The target was the IPExxxVDY family protein from Bergeyella cardium.

Target sequence: MRAQNPFILEDEDEIEEVSLGLLRLSDKILPHEFFFKINSSRKLQFERTVDLEICGEYFNYQHSVFQACDGQTRNIIRLFKNKSCLSHQKKEIDELFSDENPIHYLIPKAEEVDYIMFSSDNIADFSVLLPSQNINFSIQELITDSNHPLYKLIQYEYYEQRLKKN

Starting minibinder sequence: MIKKLPVRVVVYEDGKLKYEYPMNYYFKENLTAEEIILKDFSEAEGKYETVGKDLIAKFKQKYGQLVFVIVDEEELKKQQ

Co-folded model of the target and the binder:
Amino acid sequence: MRAQNPFILEDEDEIEEVSLGLLRLSDKILPHEFFFKINSSRKLQFERTVDLEICGEYFNYQHSVFQACDGQTRNIIRLFKNKSCLSHQKKEIDELFSDENPIHYLIPKAEEVDYIMFSSDNIADFSVLLPSQNINFSIQELITDSNHPLYKLIQYEYYEQRLKKN
Amino acid sequence: MIKKLPVRVVVYEDGKLKYEYPMNYYFKENLTAEEIILKDFSEAEGKYETVGKDLIAKFKQKYGQLVFVIVDEEELKKQQ
């Protein structure tokens, strides 16, 4: 084998380590109670921003997204709902391609996860979610990298969706 | 266009007002107040019932803004 390209630029990927948060709410807490308590702490003010859209072959899925600005770091904190809340069947299922479900999970193997936490600096600082009030939830750190499909979805594809007018 | 919609979330549980708070919702579509409320109730995952059209109109008239009202089954029994 011969190396024939002397101008191979360093568009080779620098793989960056990324920390995501897997948030699990207690069975006794509605998402609305979680956001009420977080926003009452005055450290973060979550707002519901535009949904993340996932286009399947037979369904269009929508995942709710909540966003806040961390006043200390100026990072944008986003919580992406793992389970889709809306789906539209866009064509008839007429073949063995019908493995596609009307409900979508961003992490299919962890259906119990309620939200995926992302920070714009790629380092999820979970302390920003720990208000003085008693809130029953847990956060598991997921260490991955910038090539992981989930990271690409929530960091790049979602950003492009927000810029589209359709 | 992304539209900003200030709303008030009001949650009743066991016949009592549990909490209420303001929140800004942003949507890309031109949705009616009813459509936005129905999209949000999918977050309750079937534990709570969708507030009917009459209740939405009643709360909007009372508060002068769109209000999300979330009730549990015990609250619904008391209103019947």
């Amino acid at each position: 084998m011969r190396a024939q390209n002397p101008f191979i630029l360093e568009d080779e990927d620098e793989i960056e380590e990324v920390s995501l948060g897997l948030l699990r709410l207690s069975d006794k807490i509605l998402p609305h109670e979680f956001f009420f308590k977080i926003n009452s702490s005055r450290k973060l003010q979550f707002e519901r921003t535009v949904d993340l859209e996932i286009c399947g072959e037979y369904f269009n899925y929508q995942h709710s997204v909540f966003q806040a600005c961390d006043g200390q770091t100026r990072n944008i904190i986003r919580l992406f709902k793992n389970k889709s809340c809306l789906s539209h069947q866009k064509k008839e299922i007429d073949e063995l391609f019908s493995d596609e479900n009307p409900i979508h999970y961003l992490i299919p193997k962890a259906e119990e996860v309620d939200y995926i936490m992302f920070s714009s600096d790629n380092i999820a600082d979970f302390s920003v979610l720990l208000p003085s009030q008693n809130i029953n939830f847990s956060i598991q750190e997921l260490i991955t990298d910038s090539n992981h499909p989930l990271y690409k979805l929530i960091q790049y594809e979602y950003y492009e969706q927000r810029l589209k007018k359709n | 266009m992304i539209k900003k919609l200030p709303v008030r979330v009001v949650v009743y549980e066991d016949g009592k007002l549990k909490y209420e708070y303001p929140m800004n919702y942003y949507f890309k579509e031109n949705l009616t107040a009813e459509e936005i409320i129905l999209k949000d109730f999918s977050e309750a995952e079937g534990k709570y019932e969708t507030v009917g059209k009459d209740l939405i109109a009643k709360f909007k008239q009372k508060y002068g803004q769109l209000v999300f009202v979330i009730v549990d089954e015990e609250e619904l029994k008391k209103q019947q």

All structures and binding effects described here were computed, and none were measured.

Candidate 1 changed Y to H at binder position 26 and was predicted to weaken binding. Like the tyrosine, this strand histidine hydrogen-bonded to the target's E47, paired with the R48 backbone and touched T49. However, it no longer packed against E47, and binder V9 lost contact with target H32. The reduced packing may have mattered, and the starting design remained the running best.

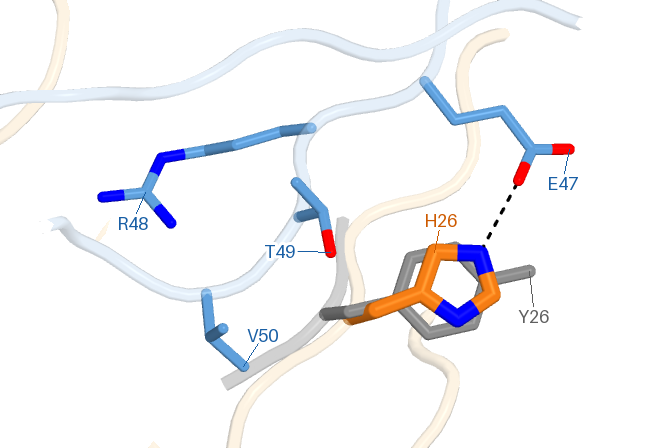
Y to H at position 26 near target E47, R48, T49 and V50, with the old side chain gray, the new one orange and target residues blue. In every panel, a dashed line is a polar contact in that particular model; a bond that most other predictions lack is treated as absent in the text.

Candidate 2 combined I to K at position 2 with Y to F at position 21. Predicted binding weakened greatly, and the pair was dropped. Binder I2, in a loop, had rested against target V50, while Y21 had hydrogen-bonded to target H32 and packed against H32 and F36. Lysine brought charge to a nonpolar contact and phenylalanine lacked the hydroxyl, but with no reliable pose, neither could be singled out.

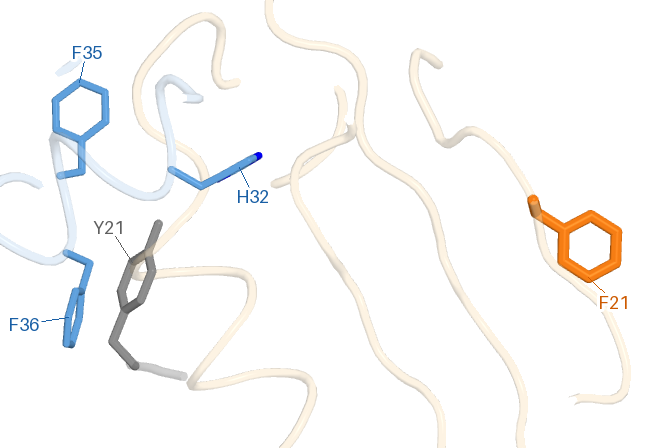
Y to F at position 21, overlaid on the earlier pose near target H32, F35 and F36.

Candidate 3 carried Y to F at position 19, K to R at position 28 and E to L at position 45, which together were predicted to weaken binding sharply. Binder Y19 had lain against target H32, E33 and F36 and hydrogen-bonded to the E33 backbone. In the binder's loops, K28 had touched target V50 and E45 had grazed K83. Losing the tyrosine hydroxyl was one possible cause, but the new contacts were uncertain, and none of the mutations was kept.

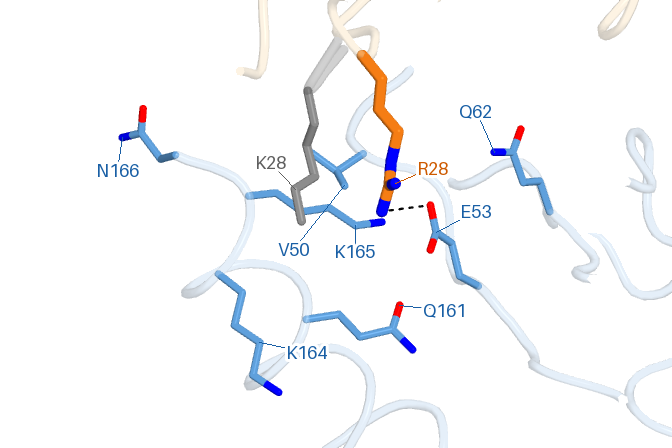
K to R at position 28, with target residues including V50, E53 and Q62.

Candidate 4, N to T at position 24, was predicted to weaken binding and was set aside. The binder's asparagine had hydrogen-bonded to target E47 and paired with the R48 backbone. The shorter, branched threonine may have reached E47 less well, although its placement was unresolved.

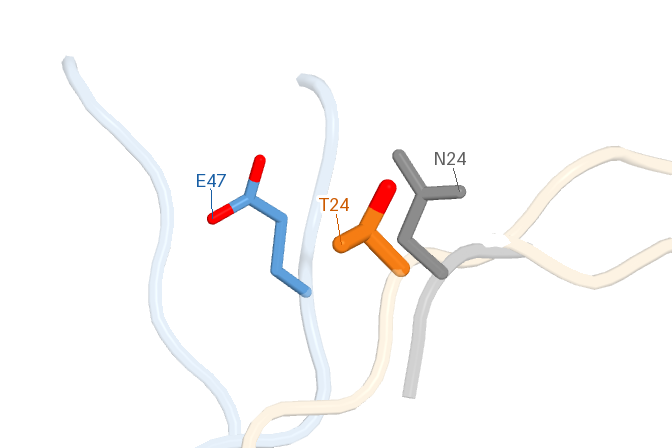
N to T at position 24 beside target E47.

In candidate 5, F to H at position 27 and E to K at position 43 greatly weakened predicted binding. Binder F27 had only brushed target V50, while loop residue E43 had hydrogen-bonded to target S64. Lysine could not accept a hydrogen bond as glutamate did, and histidine might have disturbed the binder's own packing. No dependable complex emerged, and both were discarded.

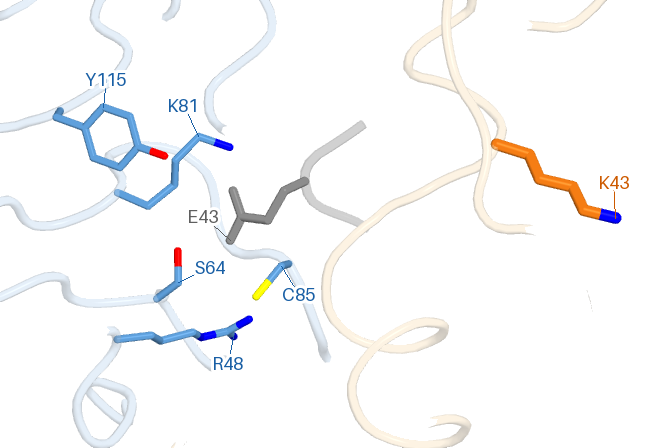
E to K at position 43, overlaid on the earlier pose near target R48, S64 and C85.

Candidate 6 replaced E with D at position 20 and was predicted to weaken binding severely, leaving the running best unchanged. Binder E20 had made only marginal contact with target F36, so contacts did not explain the loss or the uncertain pose. Aspartate is generally less suited to strands and may have unsettled this one.

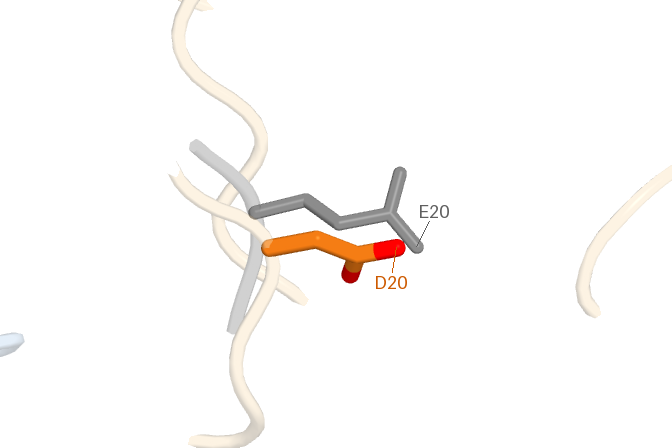
E to D at position 20, with no target residue close enough to be drawn.

Candidate 7 introduced K to R at position 18, Y to K at position 26 and I to A at position 70. The set was predicted to weaken binding greatly and was not retained. Binder K18 had formed a salt bridge with target E33, Y26 had covered E47 and T49, and I70 had touched H32. Arginine preserved the charge, whereas the other mutations removed a ring and nonpolar bulk. Their separate effects were unknown, as was the binding arrangement.

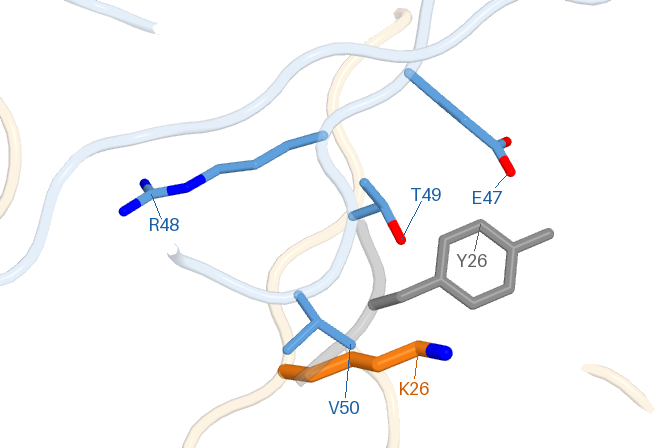
Y to K at position 26 near target E47, R48, T49 and V50.

For candidate 8, Y to R at position 26 and I to L at position 70, predicted binding was again much weaker. The variant could not be placed reliably and was dropped. As in candidate 7, a flexible cation replaced the ring lying over target E47 and T49. This suggested that complementing E47's charge was insufficient, although both candidates also altered the I70 contact with target H32.

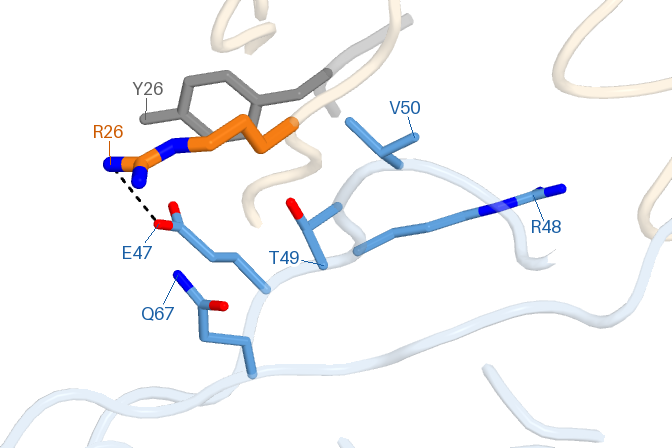
Y to R at position 26 near target E47, R48, T49 and V50.

Candidate 9 changed M to K at position 23, which was predicted to weaken binding drastically. This strand methionine had nestled against target F35, F46, E47 and F66. The lysine's position was uncertain, but burying a charge in that largely aromatic patch was probably costly. The starting design stayed the running best.

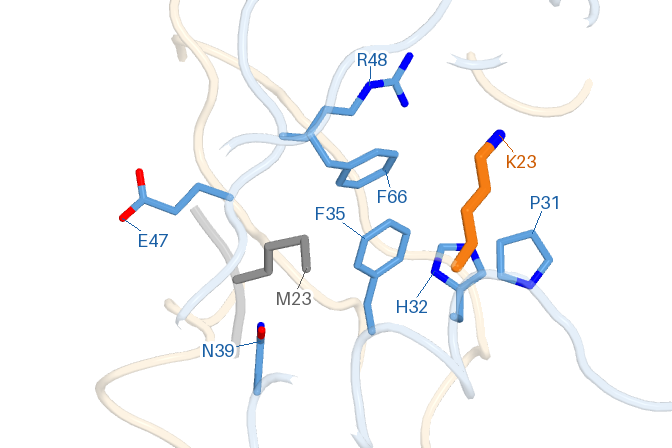
M to K at position 23, overlaid on the earlier pose near target F35, E47 and F66.

Candidate 10, Y to N at position 63, was predicted to strengthen binding and became the running best. The loop tyrosine had made no consistent target contact, and the asparagine merely skimmed target L30. Elsewhere, binder V11 replaced V9 against target H32, binder K39 reached C85, and binder D40 gained a hydrogen bond to S64. The benefit therefore seemed indirect, perhaps from a shift in how the binder sat.

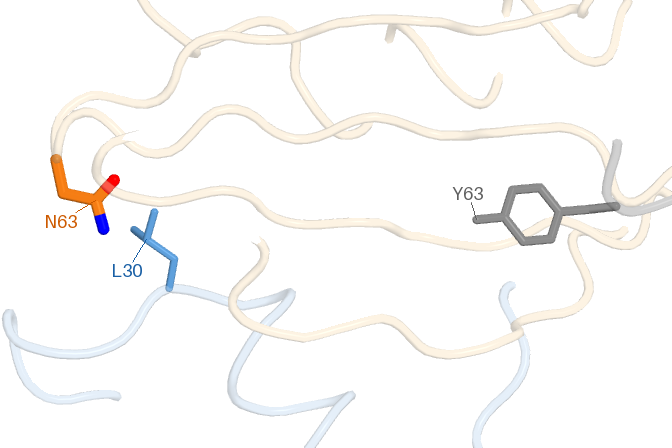
Y to N at position 63 near target L30, with the old binder overlaid on the new pose.

In candidate 11, K to M at position 28 was predicted to weaken binding greatly and was not carried forward. In the running best, binder K28 formed a salt bridge with target E53. Methionine offered similar length without the charge, so losing that bridge was a plausible cause, though no trustworthy pose was obtained.

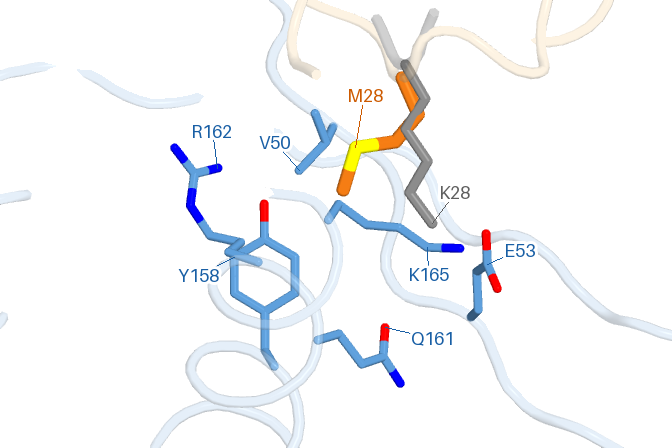
K to M at position 28, with target residues including V50 and E53.

Candidate 12 paired L to V at position 5 with F to N at position 68. Predicted binding strengthened, making it the running best. Neither strand position contacted the target consistently, before or after. Binder V9 returned to target H32, and binder M23 and Y26 gained packing with R48 and T49, respectively. Binder V11 and Q61 left H32, and K39 left C85. The pair may have adjusted the binder's sheet, but neither mutation could be credited alone.

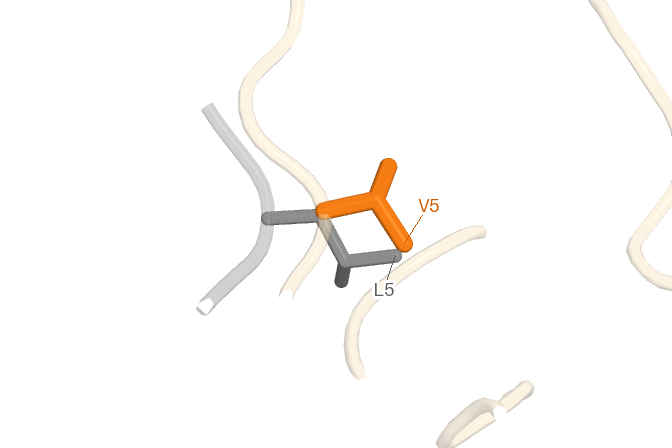
L to V at position 5, with no target residue close enough to be drawn.

Candidate 13 changed K to Q at position 28, weakening predicted binding, so candidate 12 stood. The binder's lysine, by then lying against target V50, gave way to a glutamine that touched target K165 instead. Like methionine, glutamine removed a positive charge near target E53, which may have contributed to both losses.

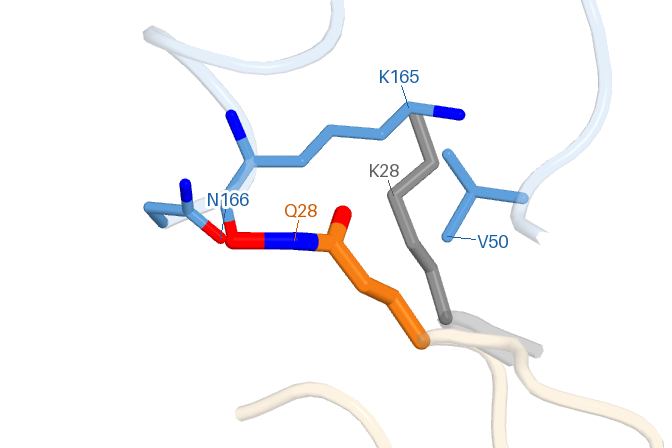
K to Q at position 28 near target V50, K165 and N166.

Candidate 14, with I to K at position 2 and K to V at position 39, was predicted to weaken binding sharply and was dropped. From the binder's helix, K39 had packed against target R48, formed a salt bridge with D51 and hydrogen-bonded to Q62. Valine could supply neither polar interaction. However, the pose was unresolved, and replacing I2 beside target V50, as in candidate 2, could also have been responsible.

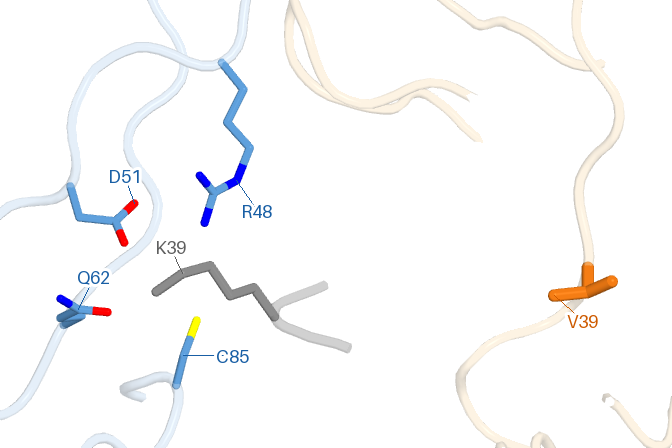
K to V at position 39, overlaid on the earlier pose near target R48, D51, Q62 and C85.

Candidate 15 combined Y to S at position 21, P to V at position 22 and Y to H at position 26. It was predicted to strengthen binding and became the running best. Binder Y21 had touched target H32, F35 and F36, whereas serine touched only F36. Position 22 had no steady target contact as either residue, but valine suits a strand better than proline. Binder H26 kept the packing with target E47 and T49 and the pairing with R48, trading the E47 hydrogen bond for one to the R48 backbone. Since this histidine had weakened predicted binding in candidate 1, its effect apparently depended on the surrounding mutations.

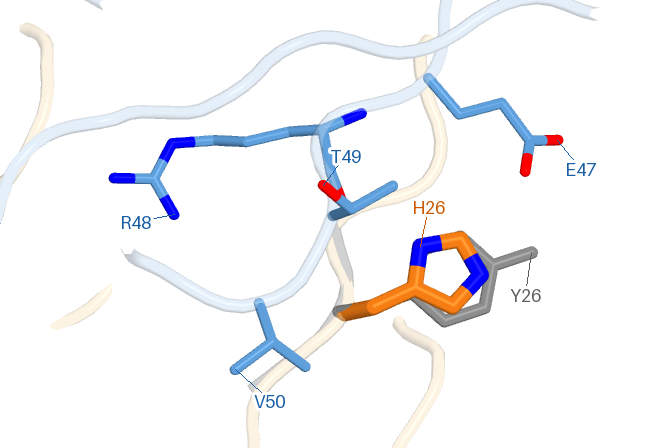
Y to H at position 26 near target E47, R48, T49 and V50.

Candidate 15 was the best design overall, carrying the mutations of candidates 10, 12 and 15. It was predicted to bind far more strongly than the starting design, with a confidently modelled interface.

Final sequence: MIKKVPVRVVVYEDGKLKYESVMNYHFKENLTAEEIILKDFSEAEGKYETVGKDLIAKFKQKNGQLVNVIVDEEELKKQQ

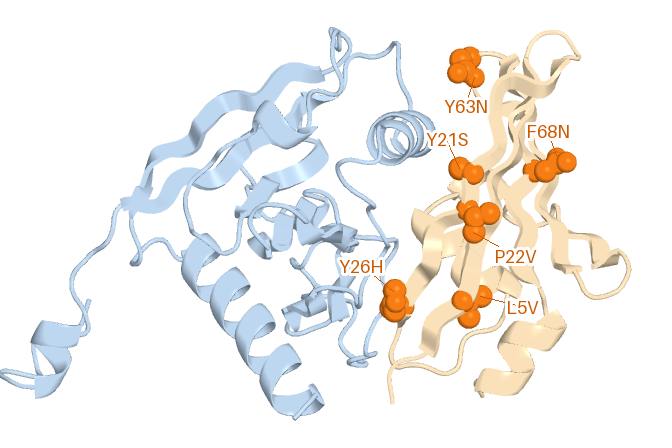
The final complex, with the target pale blue, the binder pale orange and side chains that differ from the start as orange spheres.

For this target, the predictions favored a binder strand that paired with the target's R48 backbone through positions 24 and 26. Along it, they favored nonpolar M23 against target F35, F46 and F66, N24 hydrogen-bonding to target E47, and a ring at position 26 over E47 and T49. They also favored lysine at position 28, near target V50 and E53.

Other contacts persisted in the best design but were not tested singly. Binder I2 met target V50, Y19 covered H32, E33 and F36, and K18, K39 and D40 formed salt bridges with target E33, D51 and R48, respectively. Position 21 could be small, at least alongside V22 and H26, and smaller residues at positions 5, 63 and 68 accompanied gains.

The predictions argued against lysine at position 23, aspartate at 20, threonine at 24 and methionine or glutamine at 28. On evidence from combinations only, they also disfavored lysine at 2, long cations at 26, valine at 39 and charge reversal at 43.